User: What surface does this minibinder cover on its target, an HTH crp-type domain-containing protein?

Target: MYNSQFTSSVPKLSVIRSFKRREALPLGKNALWQIQRGAVRAFTFAEDGTLIALGFWGSGDIVGLPLAQIQPYEVECLTDVNARALPLSETENLTQVMLAHLHQTQELLRIRHGQIYDRLQQFLGWLADKFGCECDRGKVIQLRLTHQDIAEVLGTTRVTVTRLMSQLEQEGTIGWSEPHWILWHPGVERF

Starting binder, 85 residues: DDEDEEIYREDIREAIDDFEYYLGRTGRFYEADLERERRGERRIRGRGFTREDFEEAVEDIIEDLEYDLRMARRRYRYRRAQRRR

This is the structural model for those sequences.
């Protein structure tokens, strides 16, 4: 009597894991994550404890410890996240993945230069380009970033970010789509 | 040392200030939406911004506060560990 009731050949949804906002992704030296839904950030600490953002990654992007060359290195969820675990040995197009990480590092370095008002606008525009959802009035940045999160990226204080965000809102450069989502609509008259 | 503790206390104060800021803004957003509905000026059609939506936003803000407090403590512990090297 043979047993004919299997083989399972379907890639199981069990390799896709769910994480809550602000939860850390598990990291291993031979494992990567492909983000299926949601957004994450990578960061490290400076010696004085300052958080330094290393990257922001969303749907379709690949992240993980093998791509890091700095310690400490952490990846945390900015939204609820679904991600697929990928063994390093099974990851295709690693060169393209590494180039994407290099490119974003260069963009984030450029954003850290200049006056804070300009840096904030460059960062919001960058977020809108990467994570924005088009609407009639501009782009909705579907991330709940606190003013503290933004201050850490820009190398300034939360109070400064709050003041500049209020200024951008008064100038019509930003609005709010949900209680927590930024509506980005540059091109409104500025003086 | 005293400087590390002062930074930690400032981080906590900033976390509380952020909580109060977002709570205030969320409350004003809810009140403005109620006023628009009362006037018949609702611009976004659908169910509007309900009491349940407001309560969810408050829960999110509380979660953010808890996170900020954890990170303040973690930064403090990290700074202390660096000094021991």
């Amino acid at each position: 009597m043979y047993n004919s009731q299997f083989t399972s050949s379907v890639p199981k949804l069990s390799v896709i894991r769910s994480f809550k906002r602000r939860e850390a992704l598990p990291l291993g030296k031979n494992a990567l994550w492909q983000i299926q839904r949601g957004a994450v950030r990578a960061f490290t600490f400076a010696e004085d404890g300052t958080l330094i953002a290393l990257g922001f990654w969303g749907s379709g992007d690949i992240v993980g410890l093998p791509l890091a060359q700095i310690q400490p290195y952490e990846v945390e969820c900015l939204t609820d996240v679904n991600a697929r675990a990928l063994p390093l040995s099974e990851t295709e197009n690693l060169t393209q993945v590494m180039l994407a990480h290099l490119h974003q590092t260069q963009e984030l370095l450029r954003i850290r230069h200049g006056q804070i008002y300009d840096r904030l606008q460059q960062f919001l525009g960058w977020l809108a380009d990467k994570f924005g959802c088009e609407c009639d009035r501009g782009k909705v940045i579907q991330l709940r970033l606190t003013h503290q999160d933004i201050a850490e990226v820009l190398g300034t204080t939360r109070v400064t970010v709050t003041r500049l965000m209020s200024q951008l809102e008064q100038e019509g450069t930003i609005g709010w789509s949900e209680p927590h989502w930024i509506l980005w609509h540059p091109g409104v008259e500025r003086f | 040392d005293d400087e590390d503790e002062e930074i930690y206390r400032e981080d906590i104060r900033e976390a509380i200030d952020d909580f109060e800021y977002y709570l205030g803004r969320t409350g004003r957003f809810y009140e403005a939406d109620l006023e628009r509905e009362r006037r018949g000026e609702r611009r976004i059609r659908g169910r509007g911004f309900t009491r349940e939506d407001f309560e969810e936003a408050v829960e999110d803000i509380i979660e953010d506060l808890e996170y900020d407090l954890r990170m303040a403590r973690r930064r403090y512990r990290y700074r202390r560990a660096q000094r021991r090297r």

Expert: The binder's first helix lies across the target's helical residues H147, R158 and T162 and reaches the loop from W176 to H180. Its second helix runs from the target's basic R21 and R144 to a strand surface around F45. All structures and binding outcomes here are computer predictions, not measurements.

User: Briefly: Y21L+F29N and binding?

Expert: The pair is predicted to impair it. Binder Y21 rests against target H147 and T162, and binder F29 against target E178 and P179. Leucine only grazes H147, and asparagine hardly reaches E178 and P179. Lost aromatic packing is the likely cost, though this mutant cannot separate the two positions.

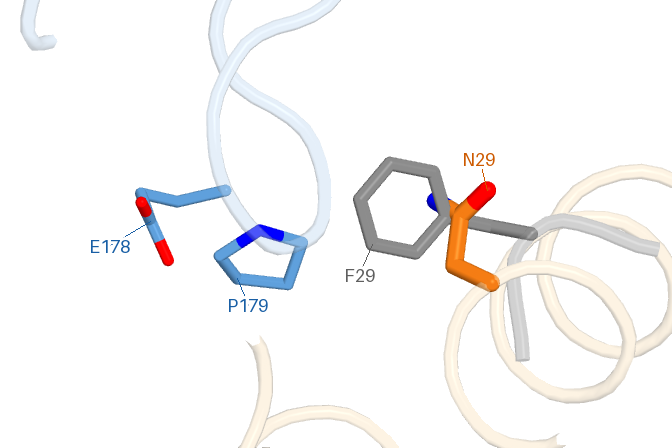
F29N beside target E178 and P179, with the old side chain gray, the new one orange and target residues blue. These views use one predicted model apiece and draw its polar contacts as dashes; a bond that most other predictions lack is treated as absent in the text.

User: Does the D64H mutant enhance binding to the target?

Expert: No, it greatly reduces predicted binding. Binder D64, on the second helix, forms salt bridges with target R21 and R144. The histidine mutant has no reliable modelled pose, so its contacts are unknown. A bulkier, mostly neutral ring probably cannot replace a negative charge between these arginines.

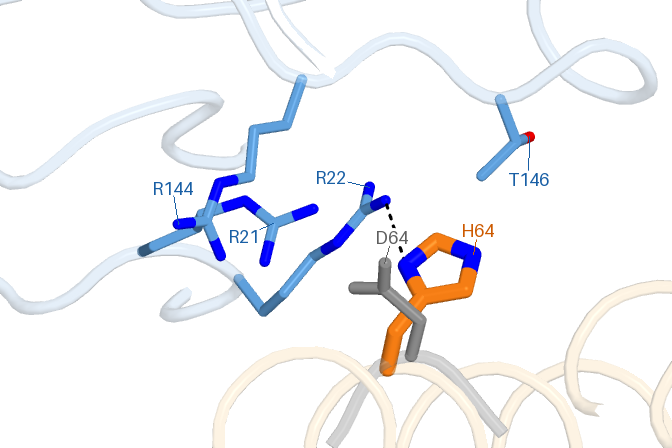
D64H with target R21, R22, R144 and T146.

User: Would I61A disrupt binding?

Expert: No, modelled binding looks undisturbed. Binder I61 leans on target H180, while alanine makes no lasting contact. Binder Y22 now meets H180 and binder F29 meets target W176, which may compensate. The isoleucine seems dispensable, but the starting design remains the parent sequence.

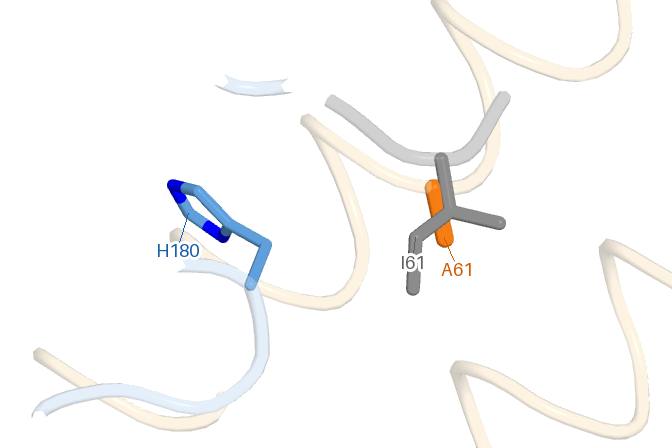
I61A next to target H180.

User: So if I introduce D60Y+Y78E, does binding go down?

Expert: Yes, it is expected to drop. Tyrosine at binder position 60 still touches target R144 but cannot form the aspartate's salt bridge. Further along the second helix, binder Y78 covers target F45, E47 and P72, whereas glutamate keeps only F45. Either loss could explain the result.

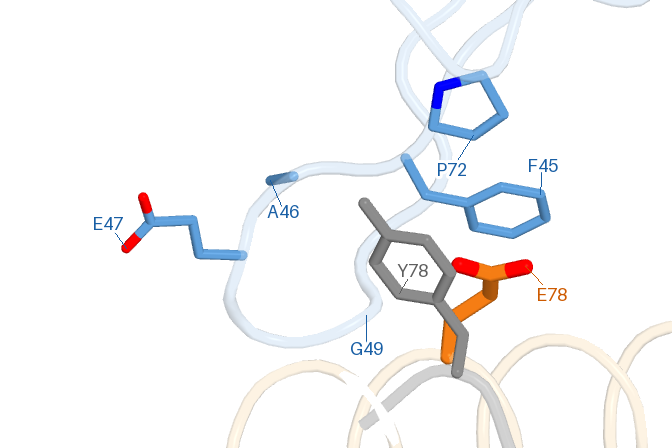
Y78E near target F45, E47 and P72.

User: Which better describes Y78D+Q82K: a stronger binder than the parent sequence, or a weaker one?

Expert: A far weaker one, as predicted. Aspartate at binder position 78 loses the ring's contacts with target F45, E47 and P72, and binder K82 only brushes E47, where glutamine sits snugly. As with glutamate, an acid probably suits this partly nonpolar patch poorly, although neither mutant changes position 78 alone.

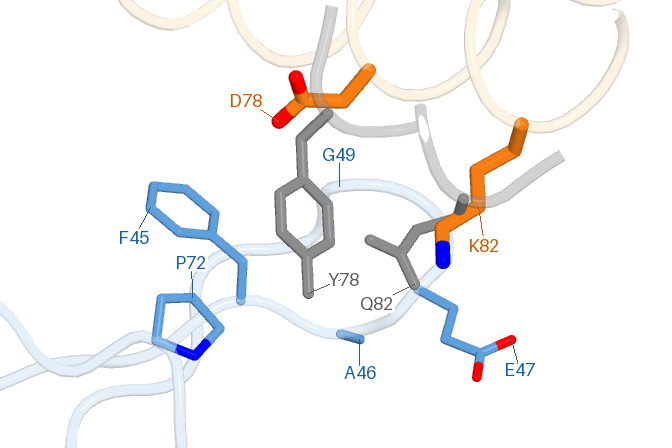
Y78D+Q82K with target F45, E47, G49 and P72.

User: Could E14D+D18E cost the binder some of its grip?

Expert: No, the predicted grip tightens. On the first helix, binder E14 scarcely reaches target Q148 and R158, while binder D18 forms a salt bridge with R158. After the swap, binder D14 and D17 pair with that arginine, and the longer E18 hydrogen-bonds to the backbone of target H147 and Q148 while lying against H147 and R158. The acids appear to divide the work better, though neither mutation is tested alone. This mutant becomes the parent sequence.

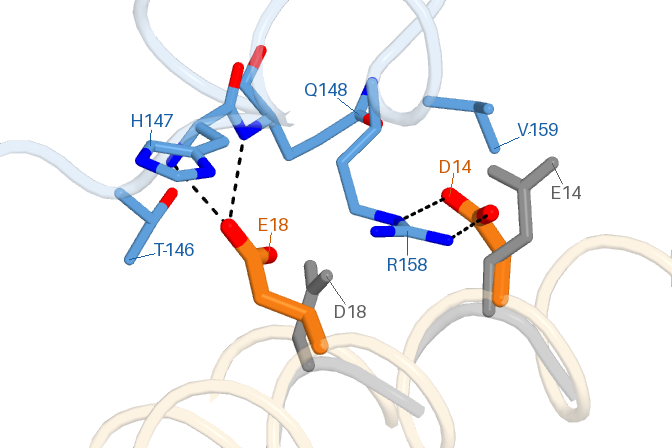
E14D+D18E around target H147, Q148 and R158.

User: Briefly: E18F+A57Q and binding?

Expert: It impairs computed binding. Binder F18 lies against target T146, H147 and R158 but cannot make the glutamate's hydrogen bonds, and binder D14 and D17 lose their salt bridges to R158. On the second helix, Q57 hydrogen-bonds to target H180, which alanine only skims. The polar losses around position 18 seem to outweigh that gain.

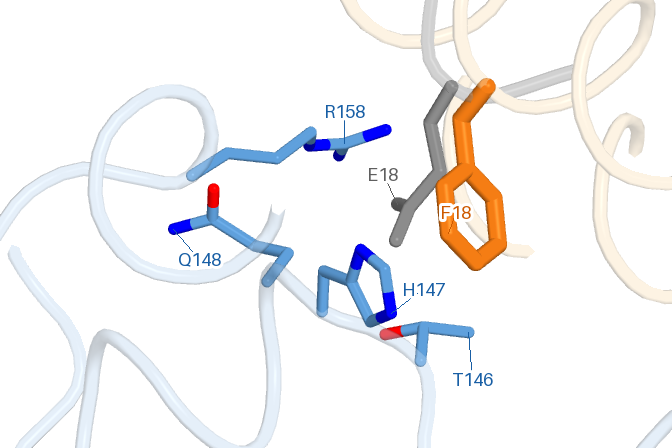
E18F among target T146, H147, Q148 and R158.

User: Does the A57L+I61Q mutant enhance binding?

Expert: No, predicted binding is essentially unaltered. Binder L57 settles against target P179, which alanine hardly reaches, and binder Q61 trades the isoleucine's packing on target H180 for a hydrogen bond. This part of the second helix seems to accept varied side chains without rewarding the added contacts. Neither mutation is kept.

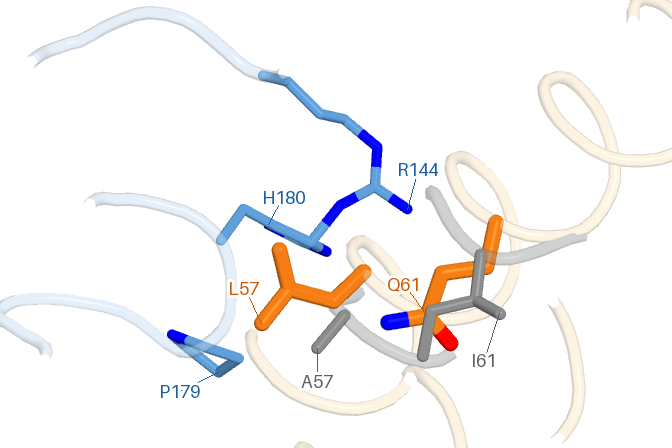
A57L+I61Q beside target R144, P179 and H180.

User: Would G48P+I61V disrupt binding?

Expert: No, it is predicted to enhance binding. Binder position 48 lies in a loop and has no stable target contact as glycine or proline, while V61 touches target H180 less than isoleucine does, so the direct contacts do not explain the gain. Elsewhere, binder R45 gains a salt bridge with target E178, and binder F29 meets target W176. Proline may stiffen the loop in a useful shape, but its effect is not isolated. Both mutations join the parent sequence.

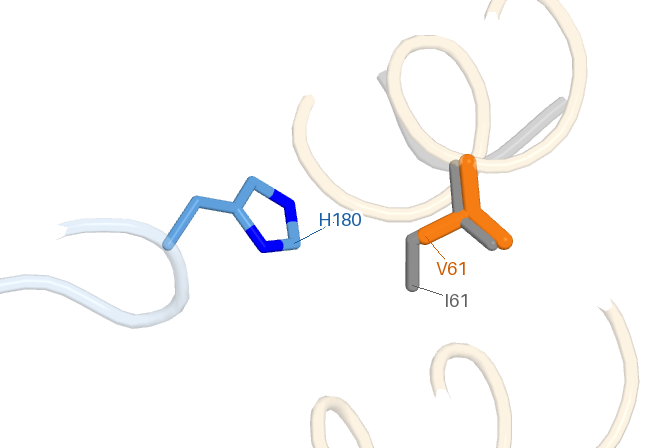
I61V next to target H180.

User: So if I introduce E18D+D64N, does binding go down?

Expert: Yes, it drops steeply in the prediction. The shorter binder D18 still touches target R158 but loses the hydrogen bonds to the H147 and Q148 backbone. Binder N64 stays against target T146, yet the aspartate's salt bridges to target R21 and R144 give way to a hydrogen bond with R21. Together with D64H, this suggests that charge matters at position 64, although E18D may share the blame.

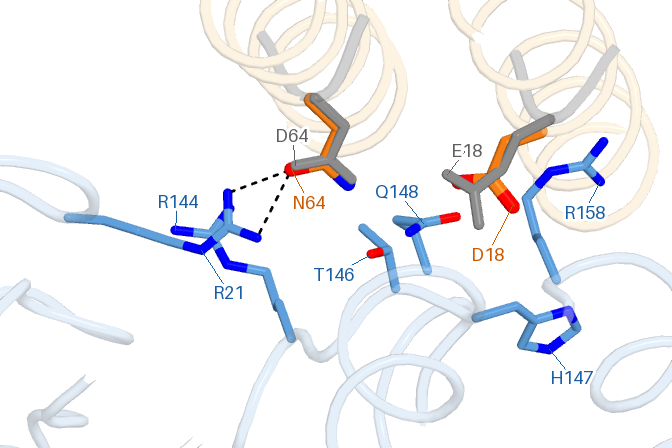
E18D+D64N with target R21, R144, H147, Q148 and R158.

User: Which better describes F29Y: a stronger binder than the parent sequence, or a weaker one?

Expert: A stronger binder, as modelled. Tyrosine on the first helix keeps the phenylalanine's contacts with target W176, E178 and P179, and also touches S177 and hydrogen-bonds to its backbone. The added hydroxyl probably anchors the ring to this loop without sacrificing packing. F29Y is carried into the parent sequence.

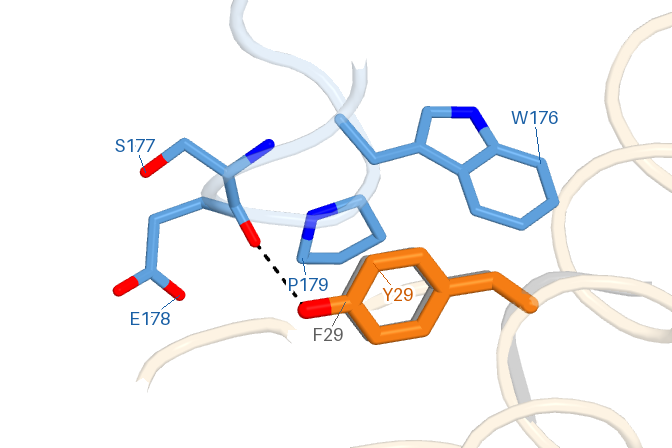
F29Y against target W176, S177, E178 and P179.

User: Could E18D+R75K cost the binder some of its grip?

Expert: Yes, the computed grip loosens. Binder D18 keeps the hydrogen bond to the target's Q148 backbone and gains a salt bridge with R158, but both it and binder Y22 lose their bonds to the target's H147 backbone. Binder K75 leaves the arginine's contact with target G49 for F45 and a salt bridge with E152. The new charge pairs apparently do not make up for the lost backbone bonds, though either mutation could be responsible.

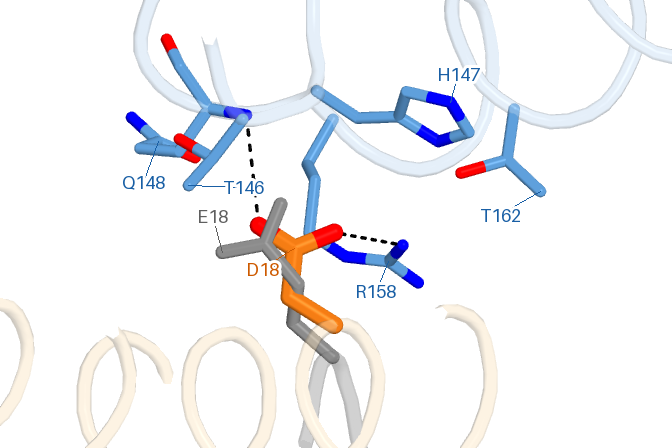
E18D near target H147, Q148 and R158.

User: Briefly: Y67R and binding?

Expert: It is expected to impair it. Binder Y67, on the second helix, rests on target R22 and E76 and hydrogen-bonds to R41 and E76. Arginine forms salt bridges with target E76, D149 and E152, but also brings positive charge close to target R22 and R41. Repulsion and the loss of the ring plausibly outweigh the new pairings at this site of mixed charge.

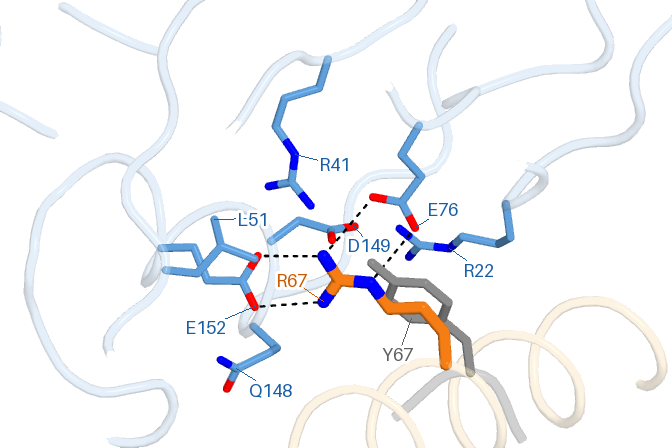
Y67R among target R22, R41, E76, D149 and E152.

User: Does the Y21E mutant enhance binding?

Expert: No, it reduces predicted binding. The binder's tyrosine lies against target H147 and T162, whereas glutamate only skims those residues and R158, forming no salt bridge. This single mutation supports what Y21L+F29N suggests: the site seems to prefer a broad ring.

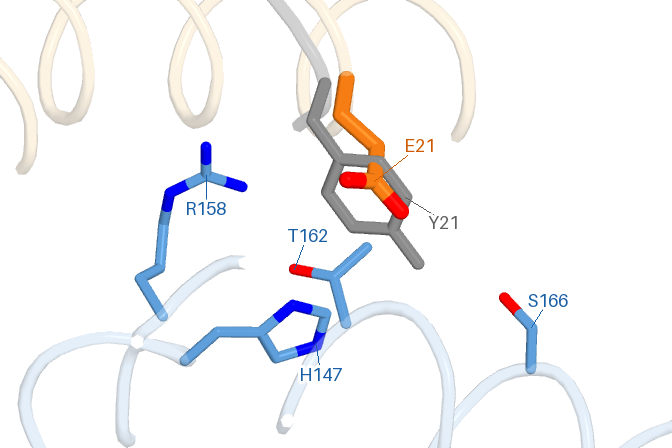
Y21E with target H147, R158, T162 and S166.

User: Would R25L+R74E disrupt binding?

Expert: Yes, modelled binding is weakened. Leucine at binder position 25 keeps contact with target W176 but loses the arginine's salt bridge to target E169. Binder R74 lies on target F45 and pairs with the target's own E74, while its glutamate replacement holds no stable contact, perhaps because the acids repel. Each helix loses a charge pair, so the cost cannot be assigned to one.

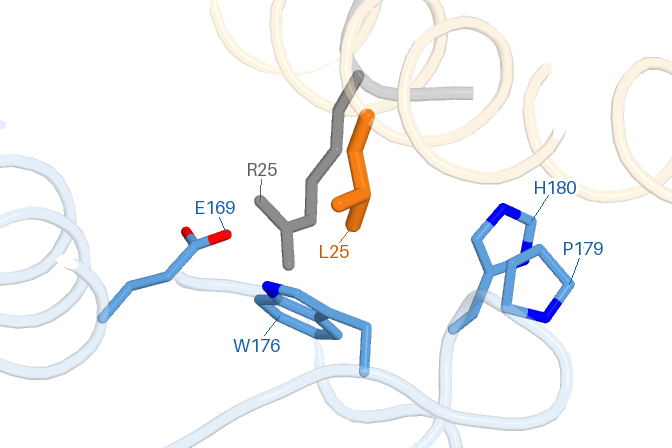
R25L beside target E169, W176, P179 and H180.

User: So if I introduce Y22F+E63Y, does binding go down?

Expert: No, it is predicted to hold steady. Binder F22 loses the tyrosine's hydrogen bonds to target H147 and its contact with T146, but its ring sits against H147 and H180. Binder E63 hardly reaches target R144, whereas Y63 hydrogen-bonds to the backbone of target R21 and leans on target R22. Gain and loss may cancel, or both may be small. The parent sequence stays as it is.

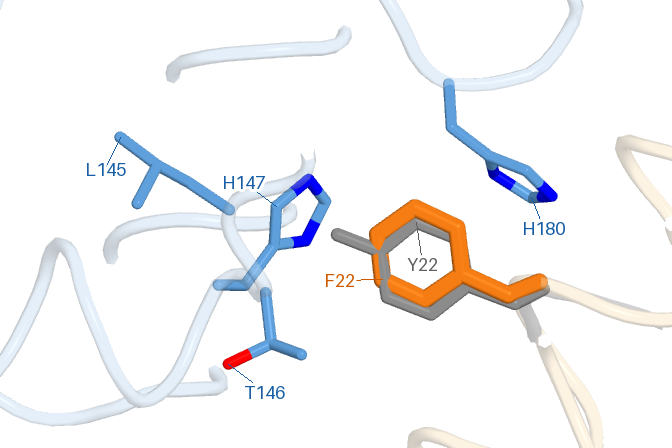
Y22F near target L145, T146, H147 and H180.

User: Which better describes E63D: a stronger binder than the parent sequence, or a weaker one?

Expert: Neither; its computed binding is about equivalent. Binder E63 only brushes target R144, and the shorter aspartate makes no persistent contact, so there is probably little to lose. The mutation is not kept.

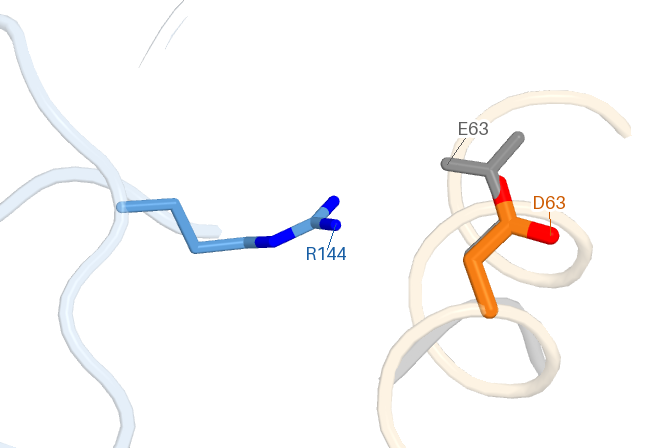
E63D next to target R144.

User: Which design comes out best overall?

Expert: The one carrying E14D+D18E+F29Y+G48P+I61V. It is predicted to bind far better than the starting design, and its interface is modelled with confidence.

Final binder: DDEDEEIYREDIRDAIDEFEYYLGRTGRYYEADLERERRGERRIRGRPFTREDFEEAVEDVIEDLEYDLRMARRRYRYRRAQRRR

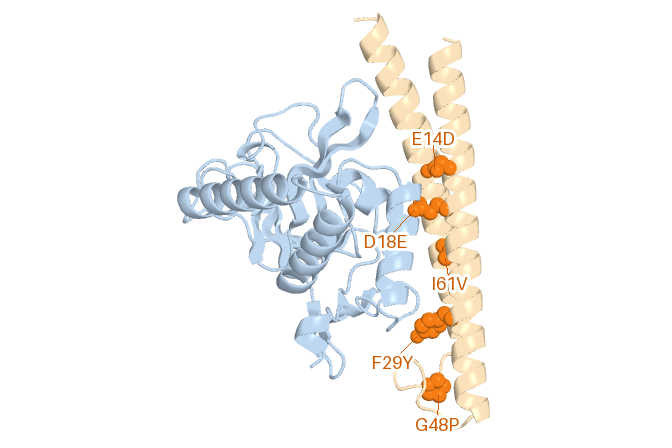
The final complex, with the target pale blue, the binder pale orange and the side chains changed by E14D+D18E+F29Y+G48P+I61V as orange spheres.

User: What does this target want from a binder?

Expert: The predictions favor acids facing the target's arginines. The clearest case is binder D64 between target R21 and R144, with binder D60 also pairing with R144. On the first helix, they favor D14 for target R158 together with E18, which is long enough to reach the backbone of both target H147 and Q148.

They also favor tyrosines along the binder: Y21 on target H147 and T162, Y29 on the target loop around S177, Y67 at target R41 and E76, and probably Y78 on target F45 and P72. Binder R25 and R74 opposite target acids, and the combination of P48 with V61, look useful too, though that evidence comes only from paired mutations. Binder positions 57, 61 and 63 appear more forgiving.

The predictions argue against removing the charge at binder position 64, making position 18 shorter or aromatic, trading interface rings for small or charged side chains, and placing a positive charge beside target R22 and R41, even when it brings new salt bridges.